User: The target is a bacterial tetratricopeptide repeat-containing protein, or possibly one domain of it: MRFFSLLLLSVLFVSCSSSTPEDLSGEIDRLVAEEEYSRAIELLENADDREHEADIPQLKEKTYLNYGLYLEYRGPEESSMRDRMTSALEQFIKVLEINPENEKARTEIQQIMGIYETMPDRSPGDEIIEDLQALGVEY

The starting design is an 87-residue minibinder: NPEVEDLLRRVAEAETVESLDGVIEELTEVSREADERSGDPGFSFLGPLQYELRIAAKIEDEDGKLDDLMFFLLYVLLLIRAQEAAQ

The predicted pose of the binder on its target:
Amino acid sequence: MRFFSLLLLSVLFVSCSSSTPEDLSGEIDRLVAEEEYSRAIELLENADDREHEADIPQLKEKTYLNYGLYLEYRGPEESSMRDRMTSALEQFIKVLEINPENEKARTEIQQIMGIYETMPDRSPGDEIIEDLQALGVEY
Amino acid sequence: NPEVEDLLRRVAEAETVESLDGVIEELTEVSREADERSGDPGFSFLGPLQYELRIAAKIEDEDGKLDDLMFFLLYVLLLIRAQEAAQ
């Protein structure tokens, strides 16, 4: 397997621009391990054309799940807890849209929605509520 | 657990950051106890509590600080309650 860029190890000085890598799975794994979720998601969402391996949905499912867990527990520095929890809900919903049988995502949604149920003057927003209803998620 | 239920009510009814000072002190002890009962090395209530309290301390807008603290404190309390119900 020869590529024009057979020297991928030699391109270490100009990494300002991101291109769609030929080994998307490996790049996603690296980005997730480095907690570079925004970049990983950008690559995956731009790659959902049929340019890559058939595992794009599975990579998305894994990445959205891990990102949701990161937002829930650590999140960007100085982000509010409410914003992190709402953003985590959005990621877990994307997980269920790809794989409705992902029980971890379902459990996490139910935990976060329990907070909102305790605070009746707070809402994650109409769009999230509609998405949960469409998915049939009970909370 | 009547202690956890009391803390949940006090957080849900909070109107000022100062009204949460006692809740935070009591929750710190409840979190330590929950960690001891958990036995799960992959999860801790006390560590995240202390981290988020430091984040909330940086918020200068008092209404924003209250909202952030209420969300976080409820999150921890609801997880502790769920853990206790599973045991």

Where do they meet?

Expert: Mostly along the binder's fourth helix, with help from its third. They cover a hydrophobic patch of target Met81, Met85, Ile115 and Met119, bordered by charged residues including Glu72, Arg82, Arg84 and Arg122. All structures and outcomes here are computed estimates that would need experimental confirmation. Each trial compares a mutation with the template, meaning the best design so far.

User: Is histidine in place of binder Tyr51 a downgrade from the start?

Expert: No, it is predicted to be a lateral move. This third-helix tyrosine only grazes target Arg74, and histidine makes no lasting contact, so there seems little to lose.

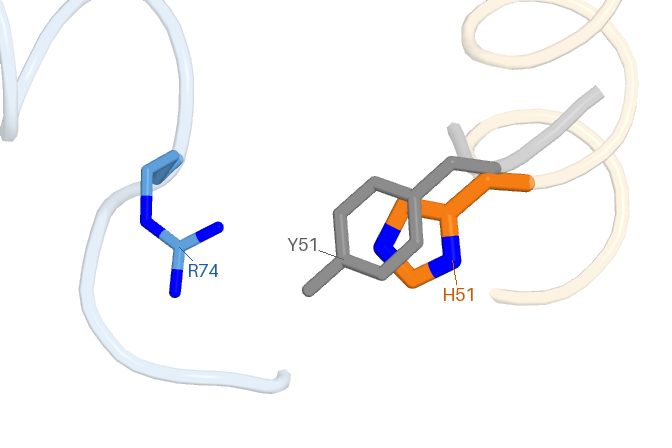
Histidine (orange) in place of binder Tyr51 (gray), with target Arg74 (blue). The close-ups each come from a single predicted structure, whose polar contacts are dashed; a bond that most other predictions lack is treated as absent in the text.

User: Would aspartate in place of binder Met70 hurt the grip?

Expert: Yes, predicted binding weakens sharply. Methionine, in the fourth helix, rests against target Met119, while the aspartate variant cannot be placed reliably on the target. A short, charged side chain probably suits that greasy neighbor poorly.

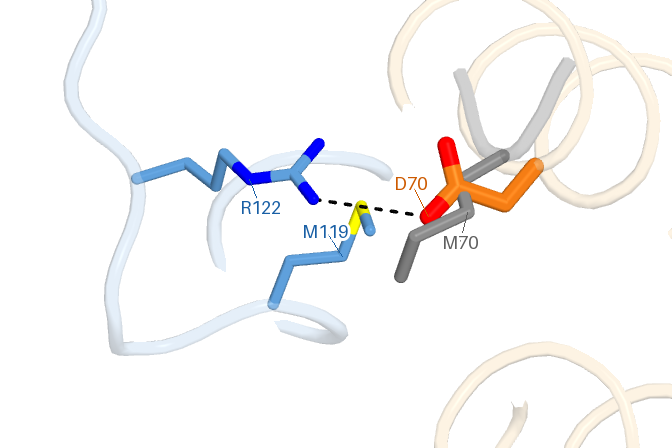
Aspartate in place of binder Met70, with target Met119 and Arg122.

User: Is isoleucine in place of binder Ser44 predicted to bind more strongly?

Expert: No, it appears comparable. Neither side chain engages the target steadily from this loop position, and serine stays.

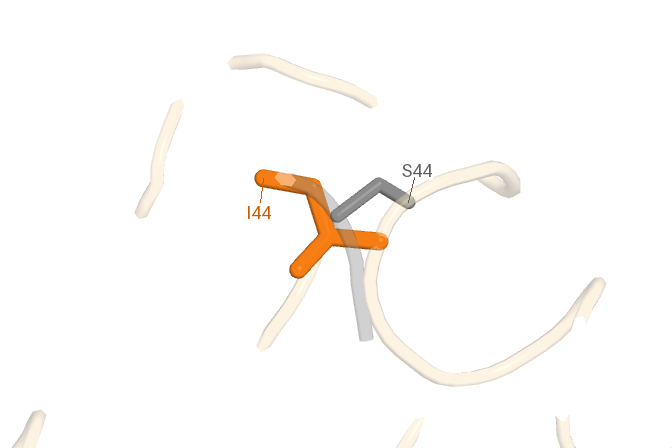
Isoleucine in place of binder Ser44, with no target residue near enough to draw.

User: Would asparagine in place of binder Phe72 tighten or loosen the grip?

Expert: Loosen it, by prediction. The fourth-helix ring lies against target Met81, and with asparagine the binding arrangement becomes uncertain. A small polar amide likely cannot replace that hydrophobic cover.

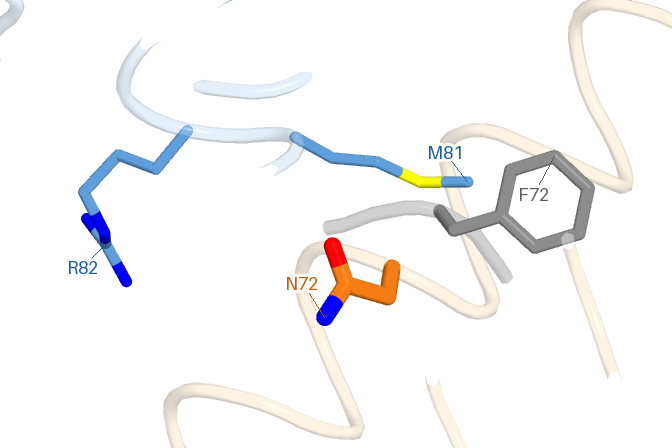
Asparagine in place of binder Phe72, with target Met81 and Arg82.

User: Should tyrosine in place of binder Pro48 count as a downgrade?

Expert: No, it is a large predicted upgrade, and this variant becomes the template. Proline, in the third helix, has no stable target contact. Tyrosine hydrogen-bonds to the backbone of target Glu72 and leans on Tyr73. Binder Phe43 now also meets target Tyr73, while binder Tyr51 and Ile55 reach target Glu77. The broader interface plausibly explains the gain, and removing proline may help the helix too.

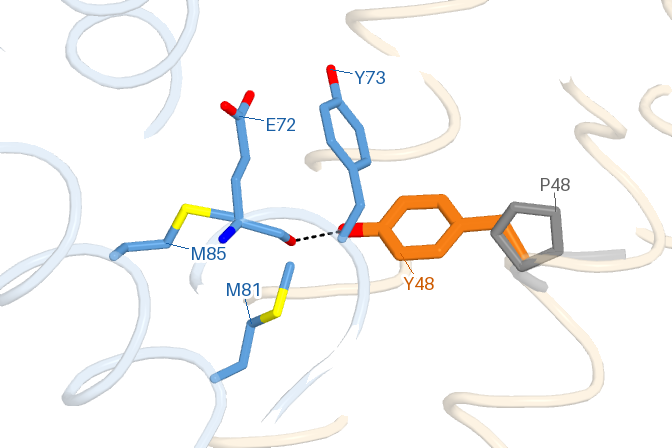
Tyrosine in place of binder Pro48, with target Glu72, Tyr73, Met81 and Met85.

User: Would leucine in place of binder Phe71 hurt the new template's grip?

Expert: Yes, it is expected to weaken binding greatly. From the fourth helix, phenylalanine nestles among target Met81, Arg82, Ile115, Tyr116, Met119 and Arg122. The leucine variant has no dependable bound structure, suggesting that hydrophobicity alone is not enough in this template.

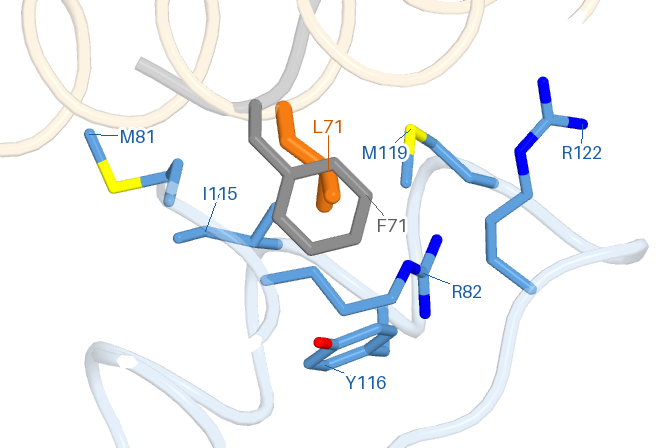
Leucine in place of binder Phe71, with target Met81, Arg82, Ile115, Tyr116, Met119 and Arg122.

User: Does glutamate in place of binder Asp67 give stronger predicted binding?

Expert: No, it appears much weaker. Both acids form salt bridges from the fourth helix to target Arg82 and Arg122. With glutamate, however, binder Tyr51, Ile55 and Lys58 lose target Glu77, while other contacts form at target Glu78 and Met81. The longer side chain may keep its bridges at the price of shifting the binder.

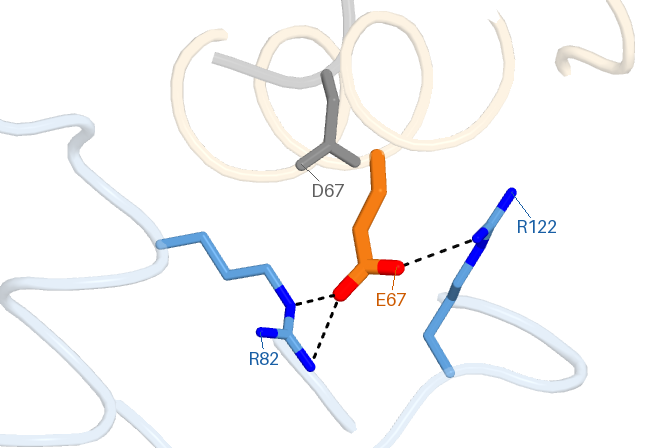
Glutamate in place of binder Asp67, with target Arg82 and Arg122.

User: Would glutamine in place of binder Tyr48 tighten or loosen the hold?

Expert: Loosen it considerably, in the prediction. Glutamine still touches target Tyr73, but its hydrogen bond goes to that residue's backbone instead of Glu72's. Binder Tyr75 trades packing against target Gln111 and Ile112 for contact with Tyr73, and binder Ile55 leaves target Glu77. The cost may lie in this wider rearrangement.

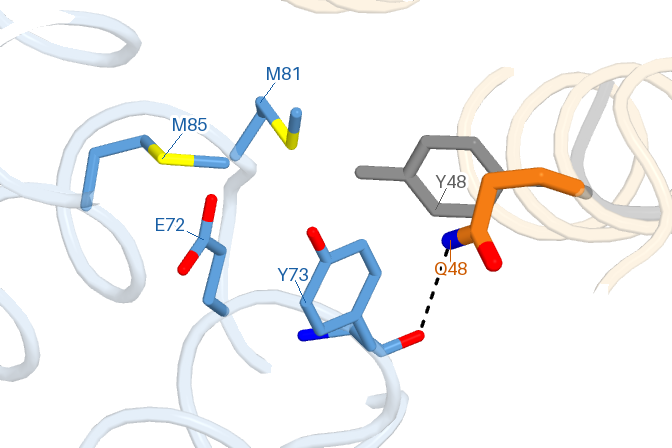
Glutamine in place of binder Tyr48, with target Glu72, Tyr73, Met81 and Met85.

User: Is tryptophan in place of binder Leu79 a step down?

Expert: Yes, a steep one as computed. This fourth-helix leucine only brushes target Tyr73 and Gln111. Tryptophan settles against Gln111 and binder Tyr75 gains target Tyr73, but binder Phe43, Tyr48 and Tyr51 lose their respective links to target Tyr73, Glu72 and Glu77. The bulky ring seems to disturb the neighboring interface.

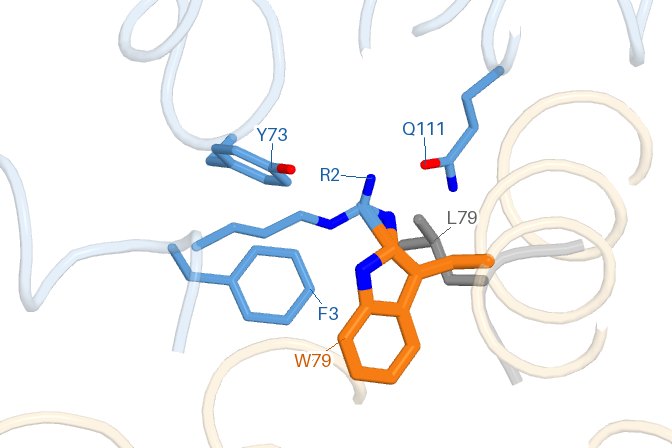
Tryptophan in place of binder Leu79, with target Arg2, Phe3, Tyr73 and Gln111.

User: Would valine in place of binder Tyr75 harm binding?

Expert: Yes, modelled binding falls a long way. Tyrosine, in the fourth helix, hydrogen-bonds to target Glu72 and Gln111 and fits against Met81, Met85, Ile112 and Ile115. Valine retains only Met85 and Ile115, and is probably too short to span the site. Binder Met70 also loses target Met119, and binder Leu78 loses target Gly114.

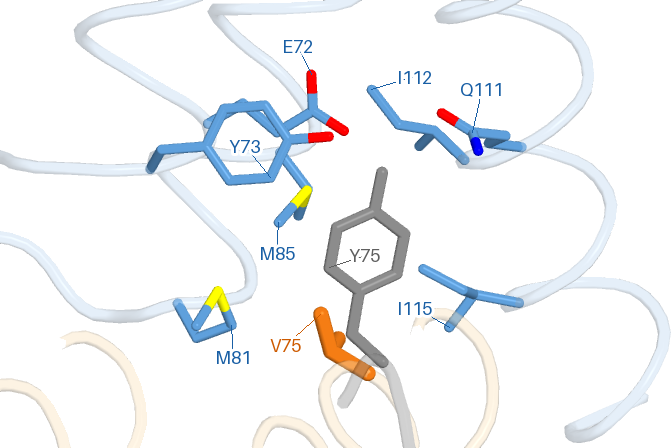
Valine in place of binder Tyr75, with target residues including Glu72, Met85, Gln111 and Ile115.

User: Is tryptophan in place of binder Ala12 predicted to strengthen binding?

Expert: No, it appears to weaken it. Alanine, in the first helix, skims target Thr118 and Met119, whereas tryptophan presses against both and Pro120. The added contact does not explain the decline.

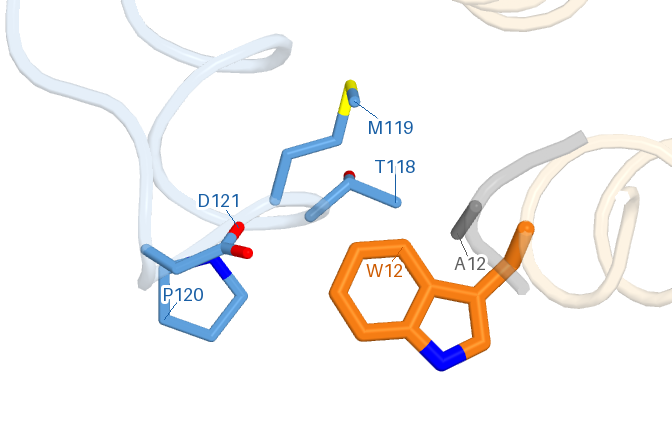
Tryptophan in place of binder Ala12, with target Thr118, Met119, Pro120 and Asp121.

User: Would histidine in place of binder Tyr75 tighten or loosen the grip?

Expert: Tighten it, by prediction, so His75 joins Tyr48 in the template. Histidine keeps the hydrogen bond to target Glu72 and the packing with Met85 and Ile115, adding Tyr73 while giving up Met81, Gln111 and Ile112. Binder Glu52 and Asp68 now sit against target Met81, though binder Tyr51 leaves target Glu77. A more compact ring may let the helices seat better.

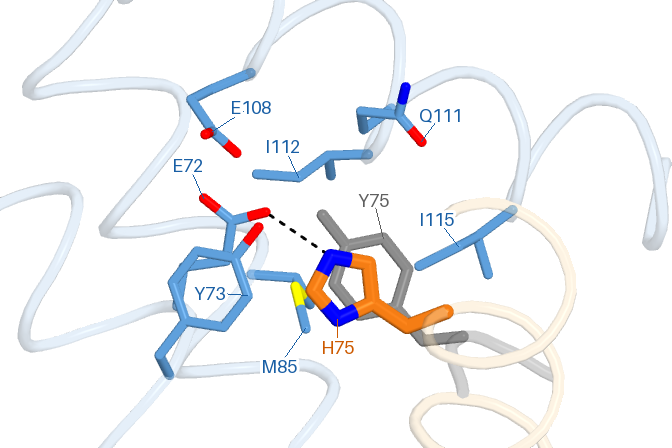
Histidine in place of binder Tyr75, with target residues including Glu72, Tyr73, Met85 and Ile115.

User: Is lysine in place of binder Leu74 a downgrade from that template?

Expert: Yes, a predicted downgrade. This fourth-helix leucine touches target Ile115, Thr118 and Met119. Lysine adds hydrogen bonding to Thr118's side chain and backbone but loses Ile115. The polar gain apparently does not repay the lost hydrophobic packing.

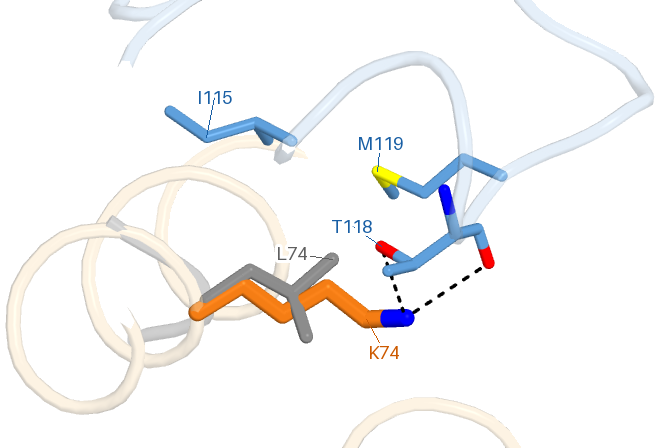
Lysine in place of binder Leu74, with target Ile115, Thr118 and Met119.

User: With His75 present, would glutamine in place of binder Tyr48 hurt the grip?

Expert: No, binding is expected to hold steady, and Tyr48 stays. Glutamine again touches target Tyr73 and bonds to its backbone instead of Glu72's, but now no contacts are lost elsewhere. Its earlier penalty may therefore depend on having tyrosine at binder position 75.

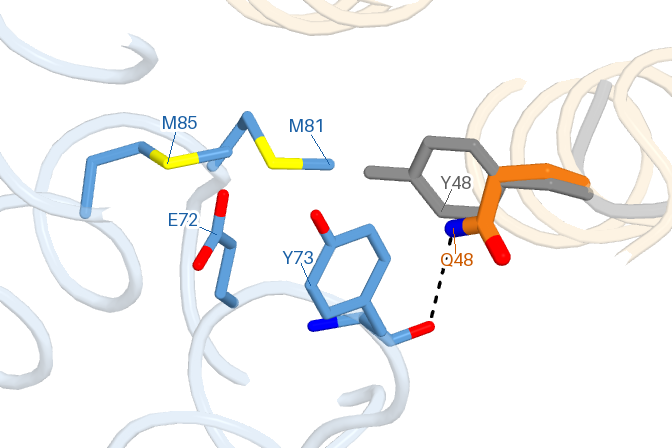
Glutamine in place of binder Tyr48, with target Glu72, Tyr73, Met81 and Met85.

User: Is phenylalanine in place of binder His75 predicted to bind more strongly?

Expert: No, it appears comparable, so histidine remains. Phenylalanine lacks the hydrogen bond to target Glu72, yet keeps the packing with Glu72, Tyr73, Met85 and Ile115 and adds Gln111 and Ile112. That bond seems dispensable when a ring fills the space.

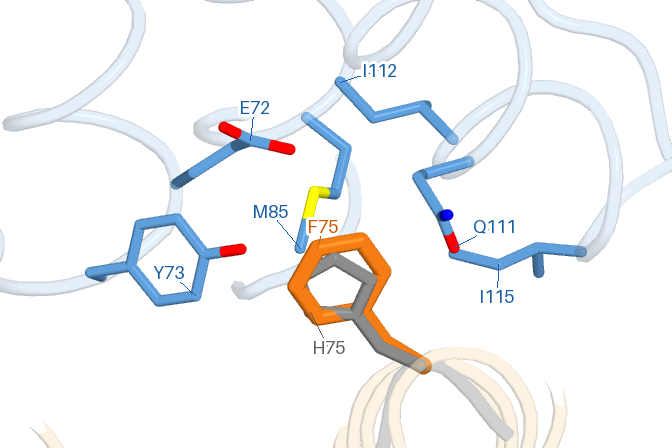
Phenylalanine in place of binder His75, with target Glu72, Tyr73, Met85, Gln111, Ile112 and Ile115.

User: On this template, would histidine in place of binder Tyr51 tighten or loosen the hold?

Expert: Likely neither, according to the prediction, and Tyr51 stays. Both rings now lie against target Arg74 and hydrogen-bond to its backbone. A new salt bridge between binder Arg54 and target Glu77 brings no evident advantage.

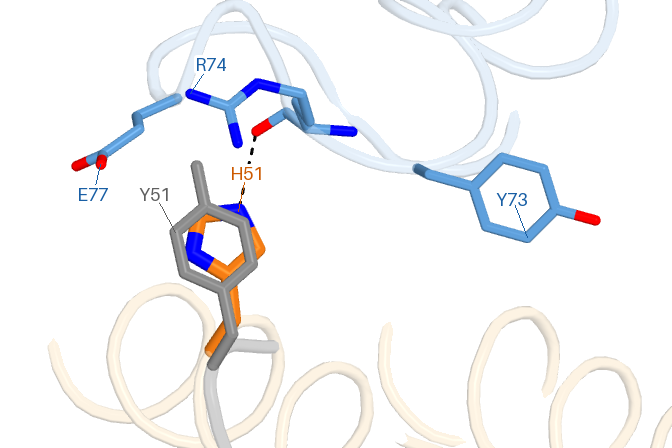
Histidine in place of binder Tyr51, with target Tyr73, Arg74 and Glu77.

User: Should isoleucine in place of binder His75 be considered a downgrade?

Expert: Yes, a large one as modelled. Isoleucine keeps target Met85 and Ile115, and its backbone hydrogen-bonds to Gln111, but it loses Glu72 and Tyr73. Binder Glu52 also comes off target Met81. As with valine, a branched aliphatic side chain seems a poor substitute for a flat ring.

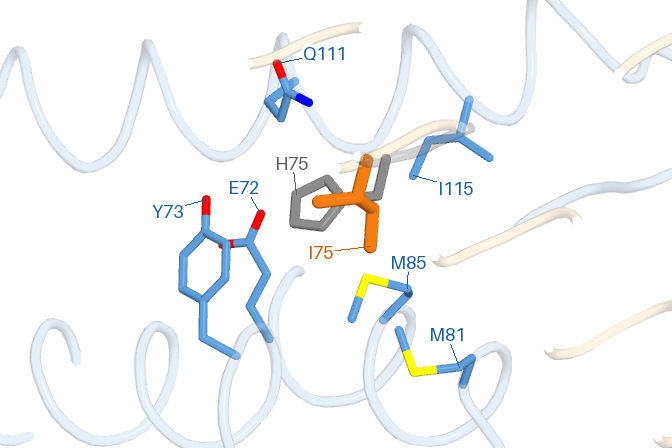
Isoleucine in place of binder His75, with target Glu72, Tyr73, Met81, Met85, Gln111 and Ile115.

User: Would valine in place of binder Phe71 weaken the grip?

Expert: No, predicted binding holds steady, though Phe71 stays. Valine keeps target Met81 and Ile115 while losing Arg82, Tyr116, Met119 and Arg122. The contacts do not explain why valine is tolerated when leucine fares so badly. The templates differ at position 75, so the two are not directly comparable.

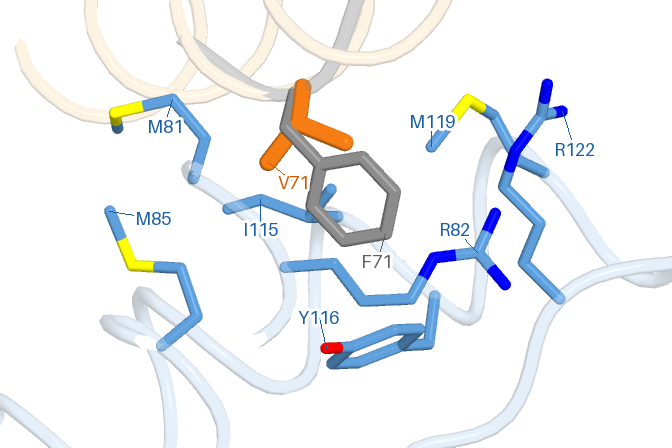
Valine in place of binder Phe71, with target residues including Met81, Ile115, Tyr116 and Met119.

User: Is arginine in place of binder Tyr48 predicted to bind more tightly?

Expert: No, it appears similar, and the template is unchanged. Arginine preserves the contact with target Tyr73 and the bond to Glu72's backbone, and also bonds to Tyr73's backbone. Binder Tyr51 gains a hydrogen bond to target Glu77. These gains may be offset by arginine's nearness to the like-charged target Arg84 and by binder Asp68's lost packing against target Met81.

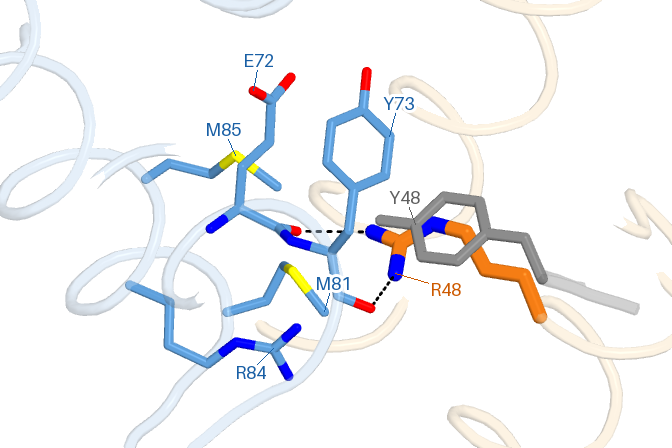
Arginine in place of binder Tyr48, with target Glu72, Tyr73, Met81, Arg84 and Met85.

User: Which design ranks best overall?

Expert: The one with tyrosine in place of Pro48 and histidine in place of Tyr75, predicted to bind far better than the start: NPEVEDLLRRVAEAETVESLDGVIEELTEVSREADERSGDPGFSFLGYLQYELRIAAKIEDEDGKLDDLMFFLLHVLLLIRAQEAAQ

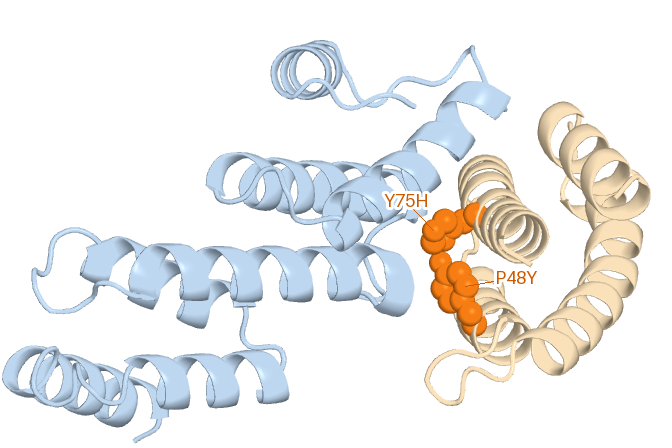
The whole final complex, with the target pale blue, the binder pale orange, and binder Tyr48 and His75 as orange spheres.

User: What does this target want from a binder?

Expert: The predictions favor a hydrophobic face on the fourth helix, with binder Met70 against target Met119, Phe72 against target Met81, and Leu74 against target Ile115. Binder Phe71 sits amid this patch, although valine serves comparably alongside His75. At the border, binder position 67 favors the shorter acid, aspartate, for target Arg82 and Arg122.

Binder position 75 favors a ring reaching target Glu72, Tyr73, Met85 and Ile115, with histidine ahead of tyrosine and phenylalanine level with histidine. Binder position 48 favors a side chain that meets target Tyr73 and hydrogen-bonds to the nearby backbone. Tyrosine works with either Tyr75 or His75, while glutamine and arginine match it alongside His75.

The predictions disfavor the polar or charged replacements tried at binder positions 70, 72 and 74, valine or isoleucine at 75, tryptophan at 12 or 79, and proline at 48. With Tyr75 present, they also disfavor glutamine at 48 and leucine at 71. Above all, they favor side chains that fit this surface while leaving neighboring contacts intact.